Engineer: A lone tryptophan marks this site on a gamma-butyrobetaine hydroxylase-like N-terminal domain-containing protein from Chloroflexota. The target sequence is: MKGLPLSSLQNEPKPVDISANREQARMRIQWNNGMVSEFPFDLLRNSCPCAVCRGGHQNMKSEPDDSMFIIPLMDAKTTQLRGINQVGGYAISLEWGDGHSHGIYTWDYLYALHLRAEEKNKTE

The starting minibinder, 69 residues long, is: QRMADLQKPPDNFRLRFEGDVLRFEGTAKGRTYRFIFDANAPEPRGDYETDEDRDLMRRMFAAWKREVQ

In silico complex, binder last:
């Protein structure tokens, strides 16, 4: 019997540990593939994928882009993380100190954000 | 000085995904809570200080369990 190695088909990145520290203003994600992401809160807020933050419904499911790494000056409450809620088995929503909670950050979106952050660190 | 009223709430959040178990813990507004969701259990488990947090836990568990089944 000839078959594909099934283990090579199961490496879709998923989080095993998500933590956030408000004093450090960072979120850390440990992925099931061994990768570790660290996201500053201002990056997470600026990369919020919701229609309001992206300027329209056509951008709600967009992958992150390079402009999201150009972080504008924001009020302290706008980047204060107040809560994390799980959305299904595929995402979290983030609640911010300015009352914004519309963004649905899928595992795919967060991992894509991680990869872009890593790429920018290597080219800087 | 009203340091407690002027401080950001000390919110540290952690989600741990261990097989069929989701552990959620956090600290908000001086409260510490911990929710433990097990897909094989009929009820969630946890430590919390208010009835409002208990009701939240139960709603979160029901939604989570439906998605992981």
């Amino acid at each position: 019997m000839k078959g594909l190695p099934l283990s090579s088909l199961q490496n879709e990145p998923k989080p095993v540990d998500i933590s956030a520290n408000r004093e450090q203003a960072r979120m850390r994600i440990q992925w099931n593939n061994g990768m570790v992401s660290e996201f500053p809160f201002d990056l997470l807020r600026n990369s919020c994928p919701c229609a309001v933050c992206r300027g329209g419904h056509q951008n709600m499911k967009s992958e992150p882009d390079d402009s999201m790494f150009i972080i504008p000056l924001m009020d302290a409450k706008t980047t204060q993380l107040r809560g994390i809620n799980q959305v299904g088995g595929y995402a979290i929503s983030l609640e911010w100190g300015d009352g914004h909670s519309h963004g649905i950050y899928t595992w795919d979106y967060l991992y894509a954000l991680h990869l872009r952050a890593e790429e920018k660190n290597k080219t800087e | 000085q009203r340091m407690a009223d002027l401080q950001k709430p000390p919110d540290n959040f952690r989600l741990r995904f261990e097989g069929d178990v989701l552990r959620f813990e956090g600290t908000a507004k001086g409260r510490t809570y911990r929710f433990i969701f097990d897909a094989n259990a009929p009820e969630p488990r946890g430590d919390y200080e208010t009835d409002e947090d208990r009701d939240l836990m139960r709603r979160m568990f029901a939604a989570w369990k439906r998605e992981v089944q």

How do they meet?

Analyst: Every structure and binding verdict here comes from computation rather than experiment. The binder's first strand pairs with a target strand, its F13, L15 and F17 making backbone hydrogen bonds to the target's A20, I18 and V16. F17 also rests against that tryptophan, W107. Each design modifies the template, meaning the best design so far.

Engineer: What does E67L do in the second helix?

Analyst: The ranking hardly moves. Glutamate lies against target G88, while leucine only grazes Q86, V87 and G88, apparently finding little to bury itself against.

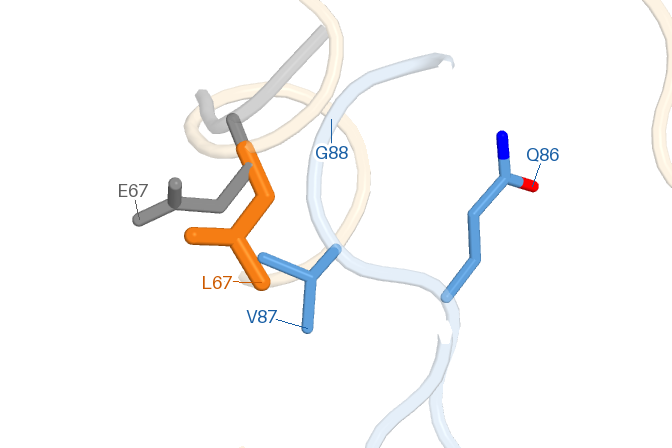
E67L, old side chain gray and new orange, with target Q86, V87 and G88 in blue. In every panel, a dashed line is a polar contact in that particular model; some don't hold up in repeat predictions, and the text doesn't count them.

Engineer: And D11K, in the first strand?

Analyst: Predicted binding is about the same. Lysine trades aspartate's salt bridge to target R22 for one to E23, plus a backbone bond to R22. The exchange may simply balance out.

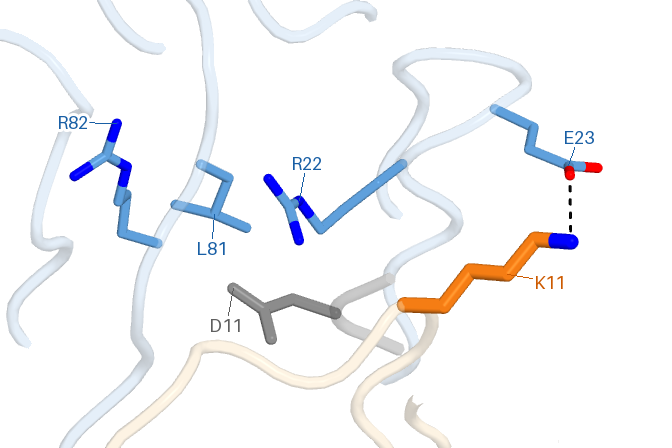
D11K with target R22, E23, L81 and R82.

Engineer: L15D, further along that strand?

Analyst: It ranks lower. Leucine nestles against target I18 and I84, but with aspartate the binder cannot be placed reliably. Burying a charge between isoleucines is probably costly.

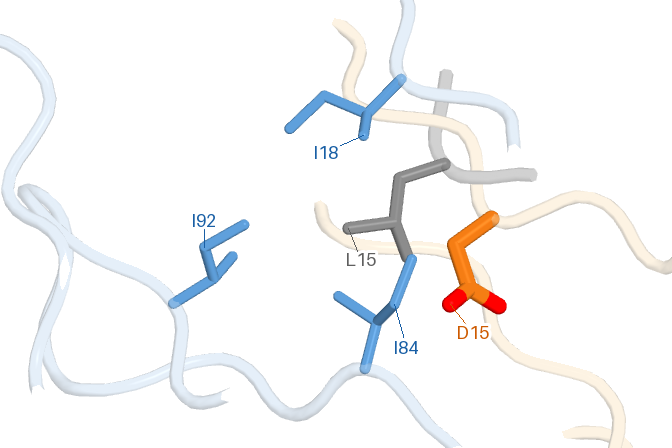
L15D with target I18, I84 and I92.

Engineer: What about N12S, on the same strand?

Analyst: This design ranks higher and becomes the template. Asparagine brushes target A20, N21 and R22, and the smaller serine just A20 and N21, so the contacts leave the gain unexplained.

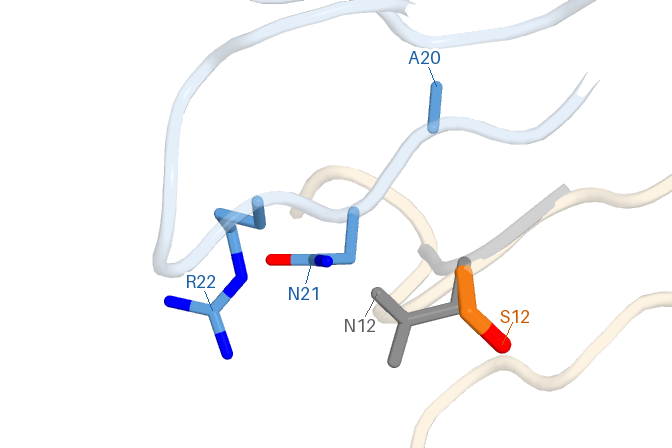
N12S with target A20, N21 and R22.

Engineer: How does L15E fare?

Analyst: Predicted binding is far weaker. Leucine's backbone bond to target I18 and contact with I84 give way to an uncertain placement. Acids of either length seem unsuited to this hydrophobic spot.

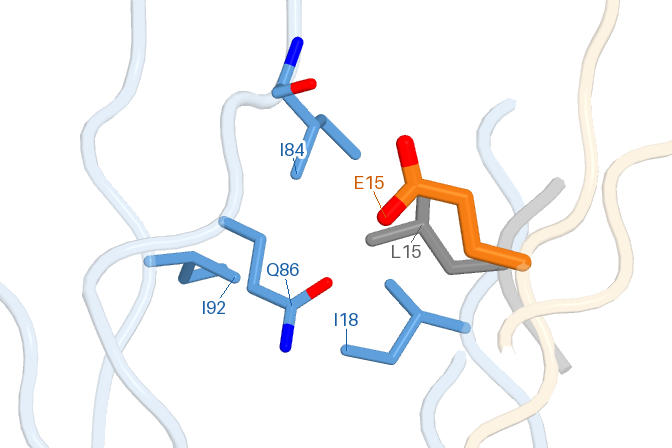
L15E with target I18, I84, Q86 and I92.

Engineer: K8R, in the first helix?

Analyst: It ranks higher and is kept. Neither residue holds a steady contact, so the effect may be indirect. Elsewhere, binder V68 gains contact with target Q86, and F17 loses its packing against target V16.

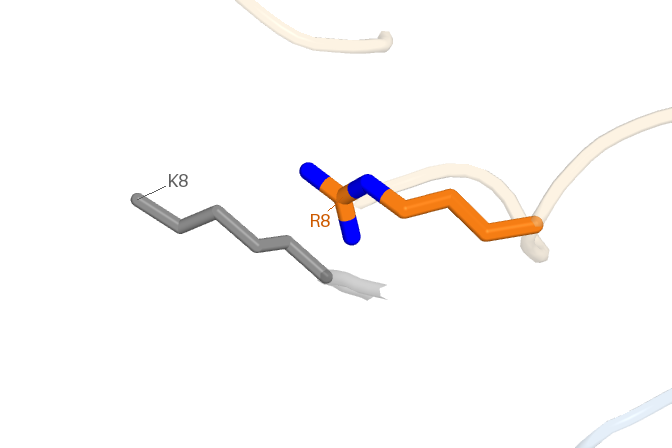
K8R, with no target residue near enough to draw.

Engineer: Now P10D in the loop, with F13V in the strand?

Analyst: Predicted binding is stronger, and both carry forward. Position 10 skims target N21 instead of R22. Valine keeps the backbone bond to target A20 and contact with I84, but no longer leans on A20 or L81. The binder shifts, its D5 forming a salt bridge with target R82 and its L6 meeting L81 and R82. Neither swap can be credited alone.

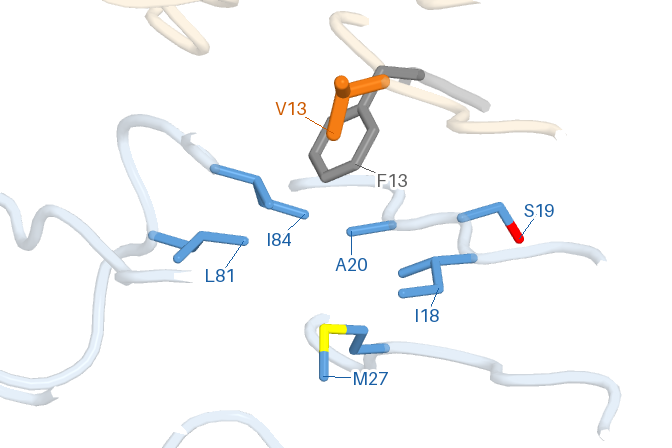
F13V with target I18, S19, A20, M27, L81 and I84.

Engineer: R8F together with S12M?

Analyst: The pair ranks lower. Phenylalanine loses arginine's faint touch on target R22, and methionine gives up serine's contact with N21, merely grazing A20. Both hydrophobic side chains may be left exposed, though their effects can't be separated.

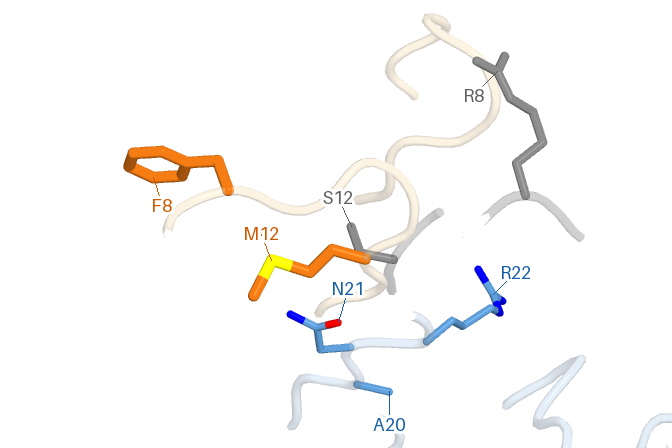
S12M and R8F with target A20, N21 and R22.

Engineer: R2S near the N-terminus, with D10F?

Analyst: That ranks higher, giving a new template. Arginine bridges to target E95 but sits near the positive R82; serine drops both and brushes N85. Where aspartate hardly reaches the target, phenylalanine lies against L81 and R82, and the binder shifts again. Added packing, reduced repulsion or both could be responsible.

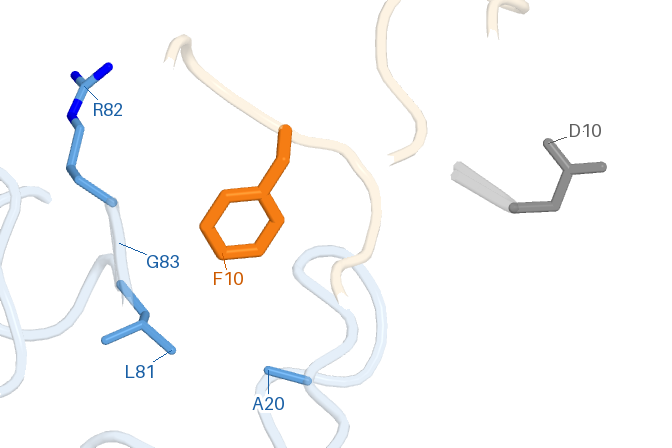
D10F with target A20, L81, R82 and G83.

Engineer: What happens with E67D?

Analyst: Predicted binding weakens. The shorter acid keeps the backbone bond to target G88 and adds a hydrogen bond to N85, so the contacts don't account for the drop.

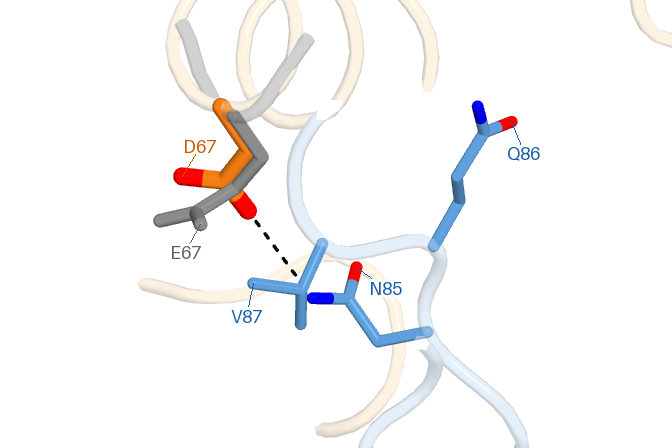
E67D with target N85, Q86 and V87.

Engineer: F10Y with V13A?

Analyst: It ranks far lower. Tyrosine leaves target L81 and R82 and bonds to R22 through its backbone, while alanine retains the backbone bond to A20. Binder M3 and A4 lose contacts with target N85 and G83. The first helix seems loosened, but either swap could be the cause.

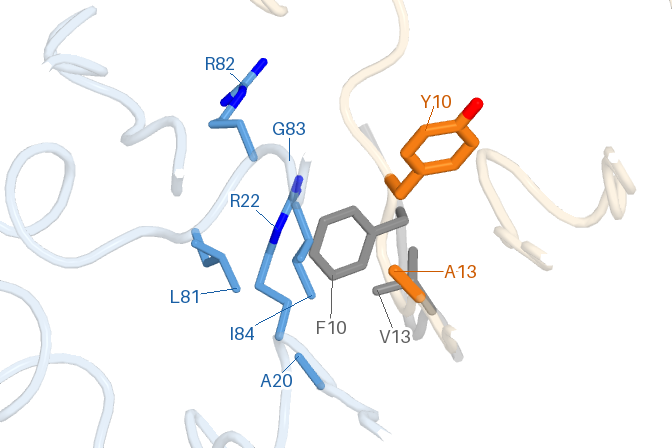
F10Y and V13A with target A20, R22, L81, R82, G83 and I84.

Engineer: And R8V with D11E?

Analyst: Weaker binding is predicted. Position 8 still grazes target R82, and position 11 keeps its backbone bond to R22. The losses lie elsewhere, between binder A4 and Q7 and target G83 and I84, suggesting the pair disturbs the first helix.

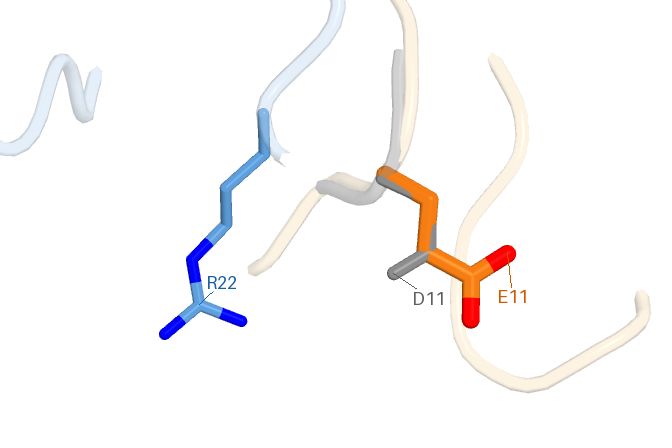
D11E with target R22.

Engineer: V68N, in the second helix?

Analyst: It ranks about level, so the template stays. Asparagine keeps valine's contacts with target Q86 and G88 and hydrogen-bonds to their backbones. Those bonds may only repay the cost of shedding water.

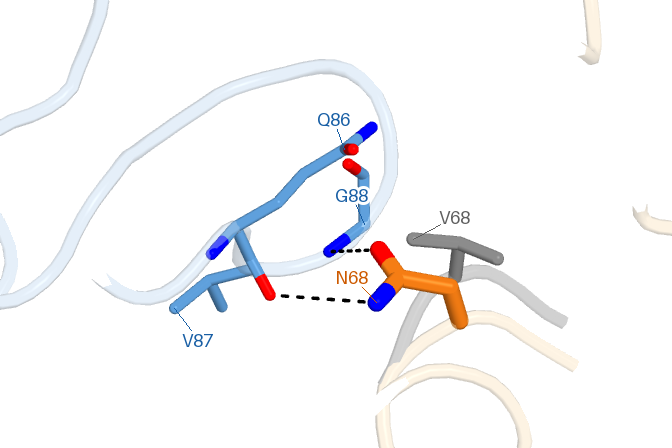
V68N with target Q86, V87 and G88.

Engineer: D5I, in the first helix?

Analyst: This one ranks lower. Aspartate bonds to target E95 through its backbone despite their like charges, whereas isoleucine makes no lasting contact. Binder M3, A4 and Q7 also lose contacts, which probably outweighs any relief from repulsion.

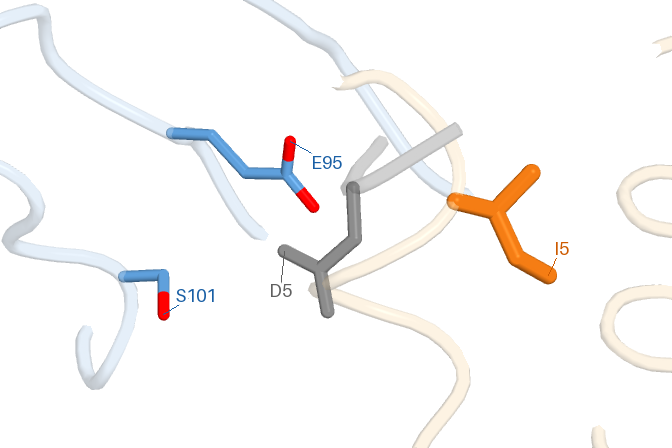
D5I with target E95 and S101.

Engineer: What about F10N with L15Y?

Analyst: Predicted binding is much weaker. Asparagine abandons target L81 and R82, only skimming N21 and E23. Tyrosine keeps leucine's contacts, reaches target N85 and Q86 and adds hydrogen bonds, yet the binder shifts and its A4 and Q7 leave target G83. The lost ring at 10 or the extra bulk at 15 could explain it.

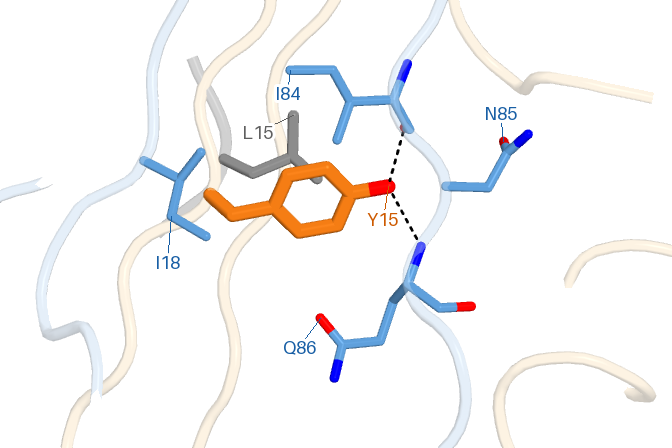
L15Y with target I18, I84, N85 and Q86.

Engineer: V13F, restoring the starting residue?

Analyst: It ranks higher and joins the template. Valine here offers only the backbone bond to target A20; phenylalanine also presses against A20 and I84, plausibly filling hydrophobic space, although binder F10 comes off target L81 and R82. So valine's earlier success in a pair needn't have been its own.

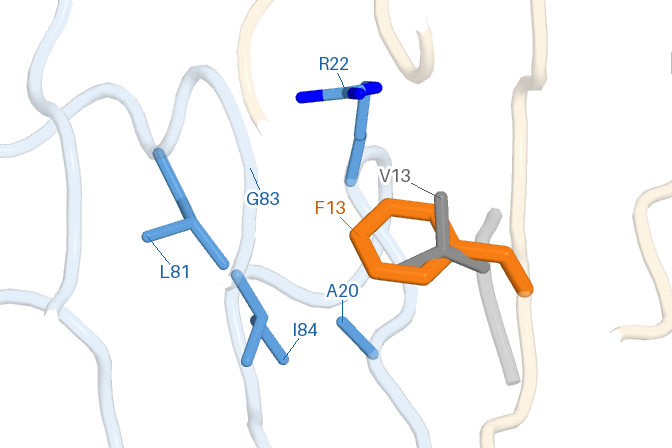
V13F with target A20, R22, L81, G83 and I84.

Engineer: A4I, in the first helix?

Analyst: The design ranks lower. Alanine fits against target G83, I84 and E95, with a backbone bond to N85. Isoleucine engages only I84, and binder D5 loses its salt bridge to target R82. The space appears to suit a small side chain.

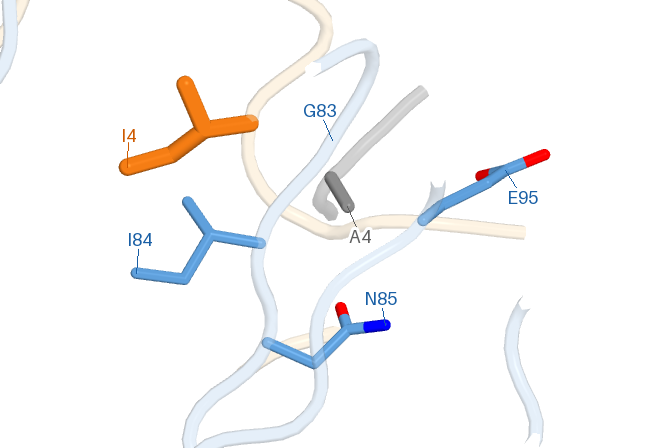
A4I with target G83, I84, N85 and E95.

Engineer: D11W plus E67K?

Analyst: Together they weaken predicted binding. The backbone bonds to target R22 and G88 survive, and tryptophan adds contact with E23, but lysine loses glutamate's contact with N85. Binder A4 also slips from its seat, which may matter, though neither swap is isolated.

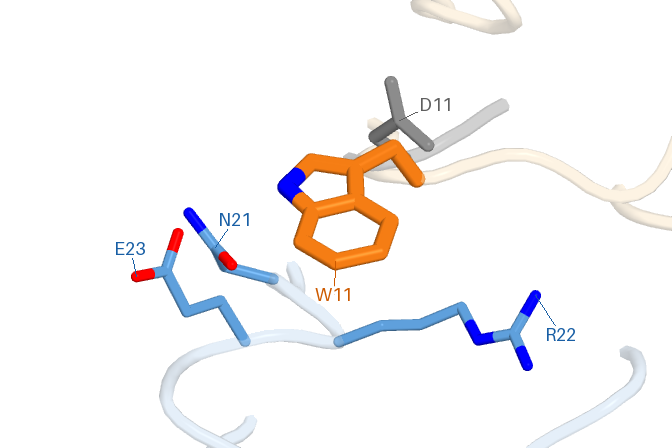
D11W with target N21, R22 and E23.

Engineer: And F10V?

Analyst: It ranks far lower. Phenylalanine's backbone bond to target R22 goes, and valine only brushes R22, L81, R82 and G83. The binder shifts, shedding contacts at its S2, M3 and A4. The ring may help shape the loop that positions the first helix.

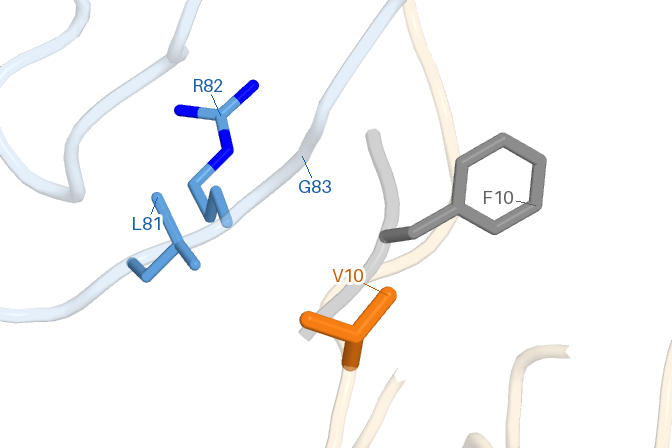
F10V with target L81, R82 and G83.

Engineer: Which design is best overall?

Analyst: The template that follows V13F, which ranks far higher than the start and has a confidently predicted interface. Its net swaps are R2S, K8R, P10F and N12S, and its sequence is: QSMADLQRPFDSFRLRFEGDVLRFEGTAKGRTYRFIFDANAPEPRGDYETDEDRDLMRRMFAAWKREVQ

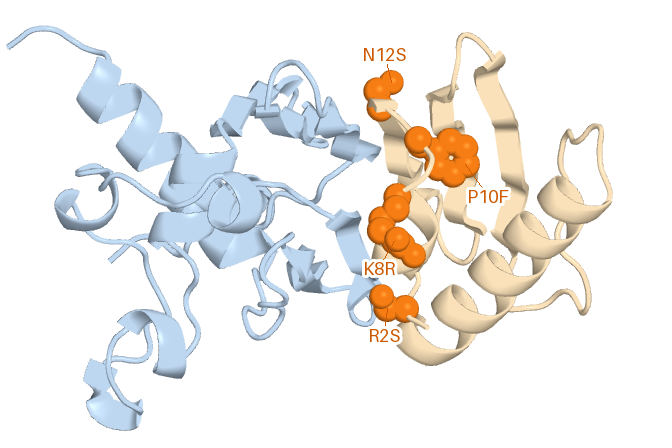
The final complex, target pale blue and binder pale orange, with side chains that differ from the start as orange spheres.

Engineer: So what does this target want from a binder?

Analyst: The predictions favor a strand, binder positions 11 to 17, whose backbone pairs with target R22, A20, I18 and V16. Its hydrophobic side chains cover the neighboring surface: F13 and L15 against target I84, and F17 against P15 and I18. They also favor phenylalanine at binder position 10, since every design replacing it ranks far lower, though only valine is tested alone.

Near the binder's N-terminus, they favor a small A4 against target G83 and an acidic D5 beside target R82, with S2 hydrogen-bonding to target E95. Binder R8 and S12 are preferred for less visible reasons, and no swap at 67 or 68 improves the ranking.

The predictions argue against acids at 15, bulk at 4, isoleucine at 5 and aspartate at 67. Added hydrogen bonds alone promise little, and many of the lower-ranking designs disturb the way the binder's first helix sits on the target.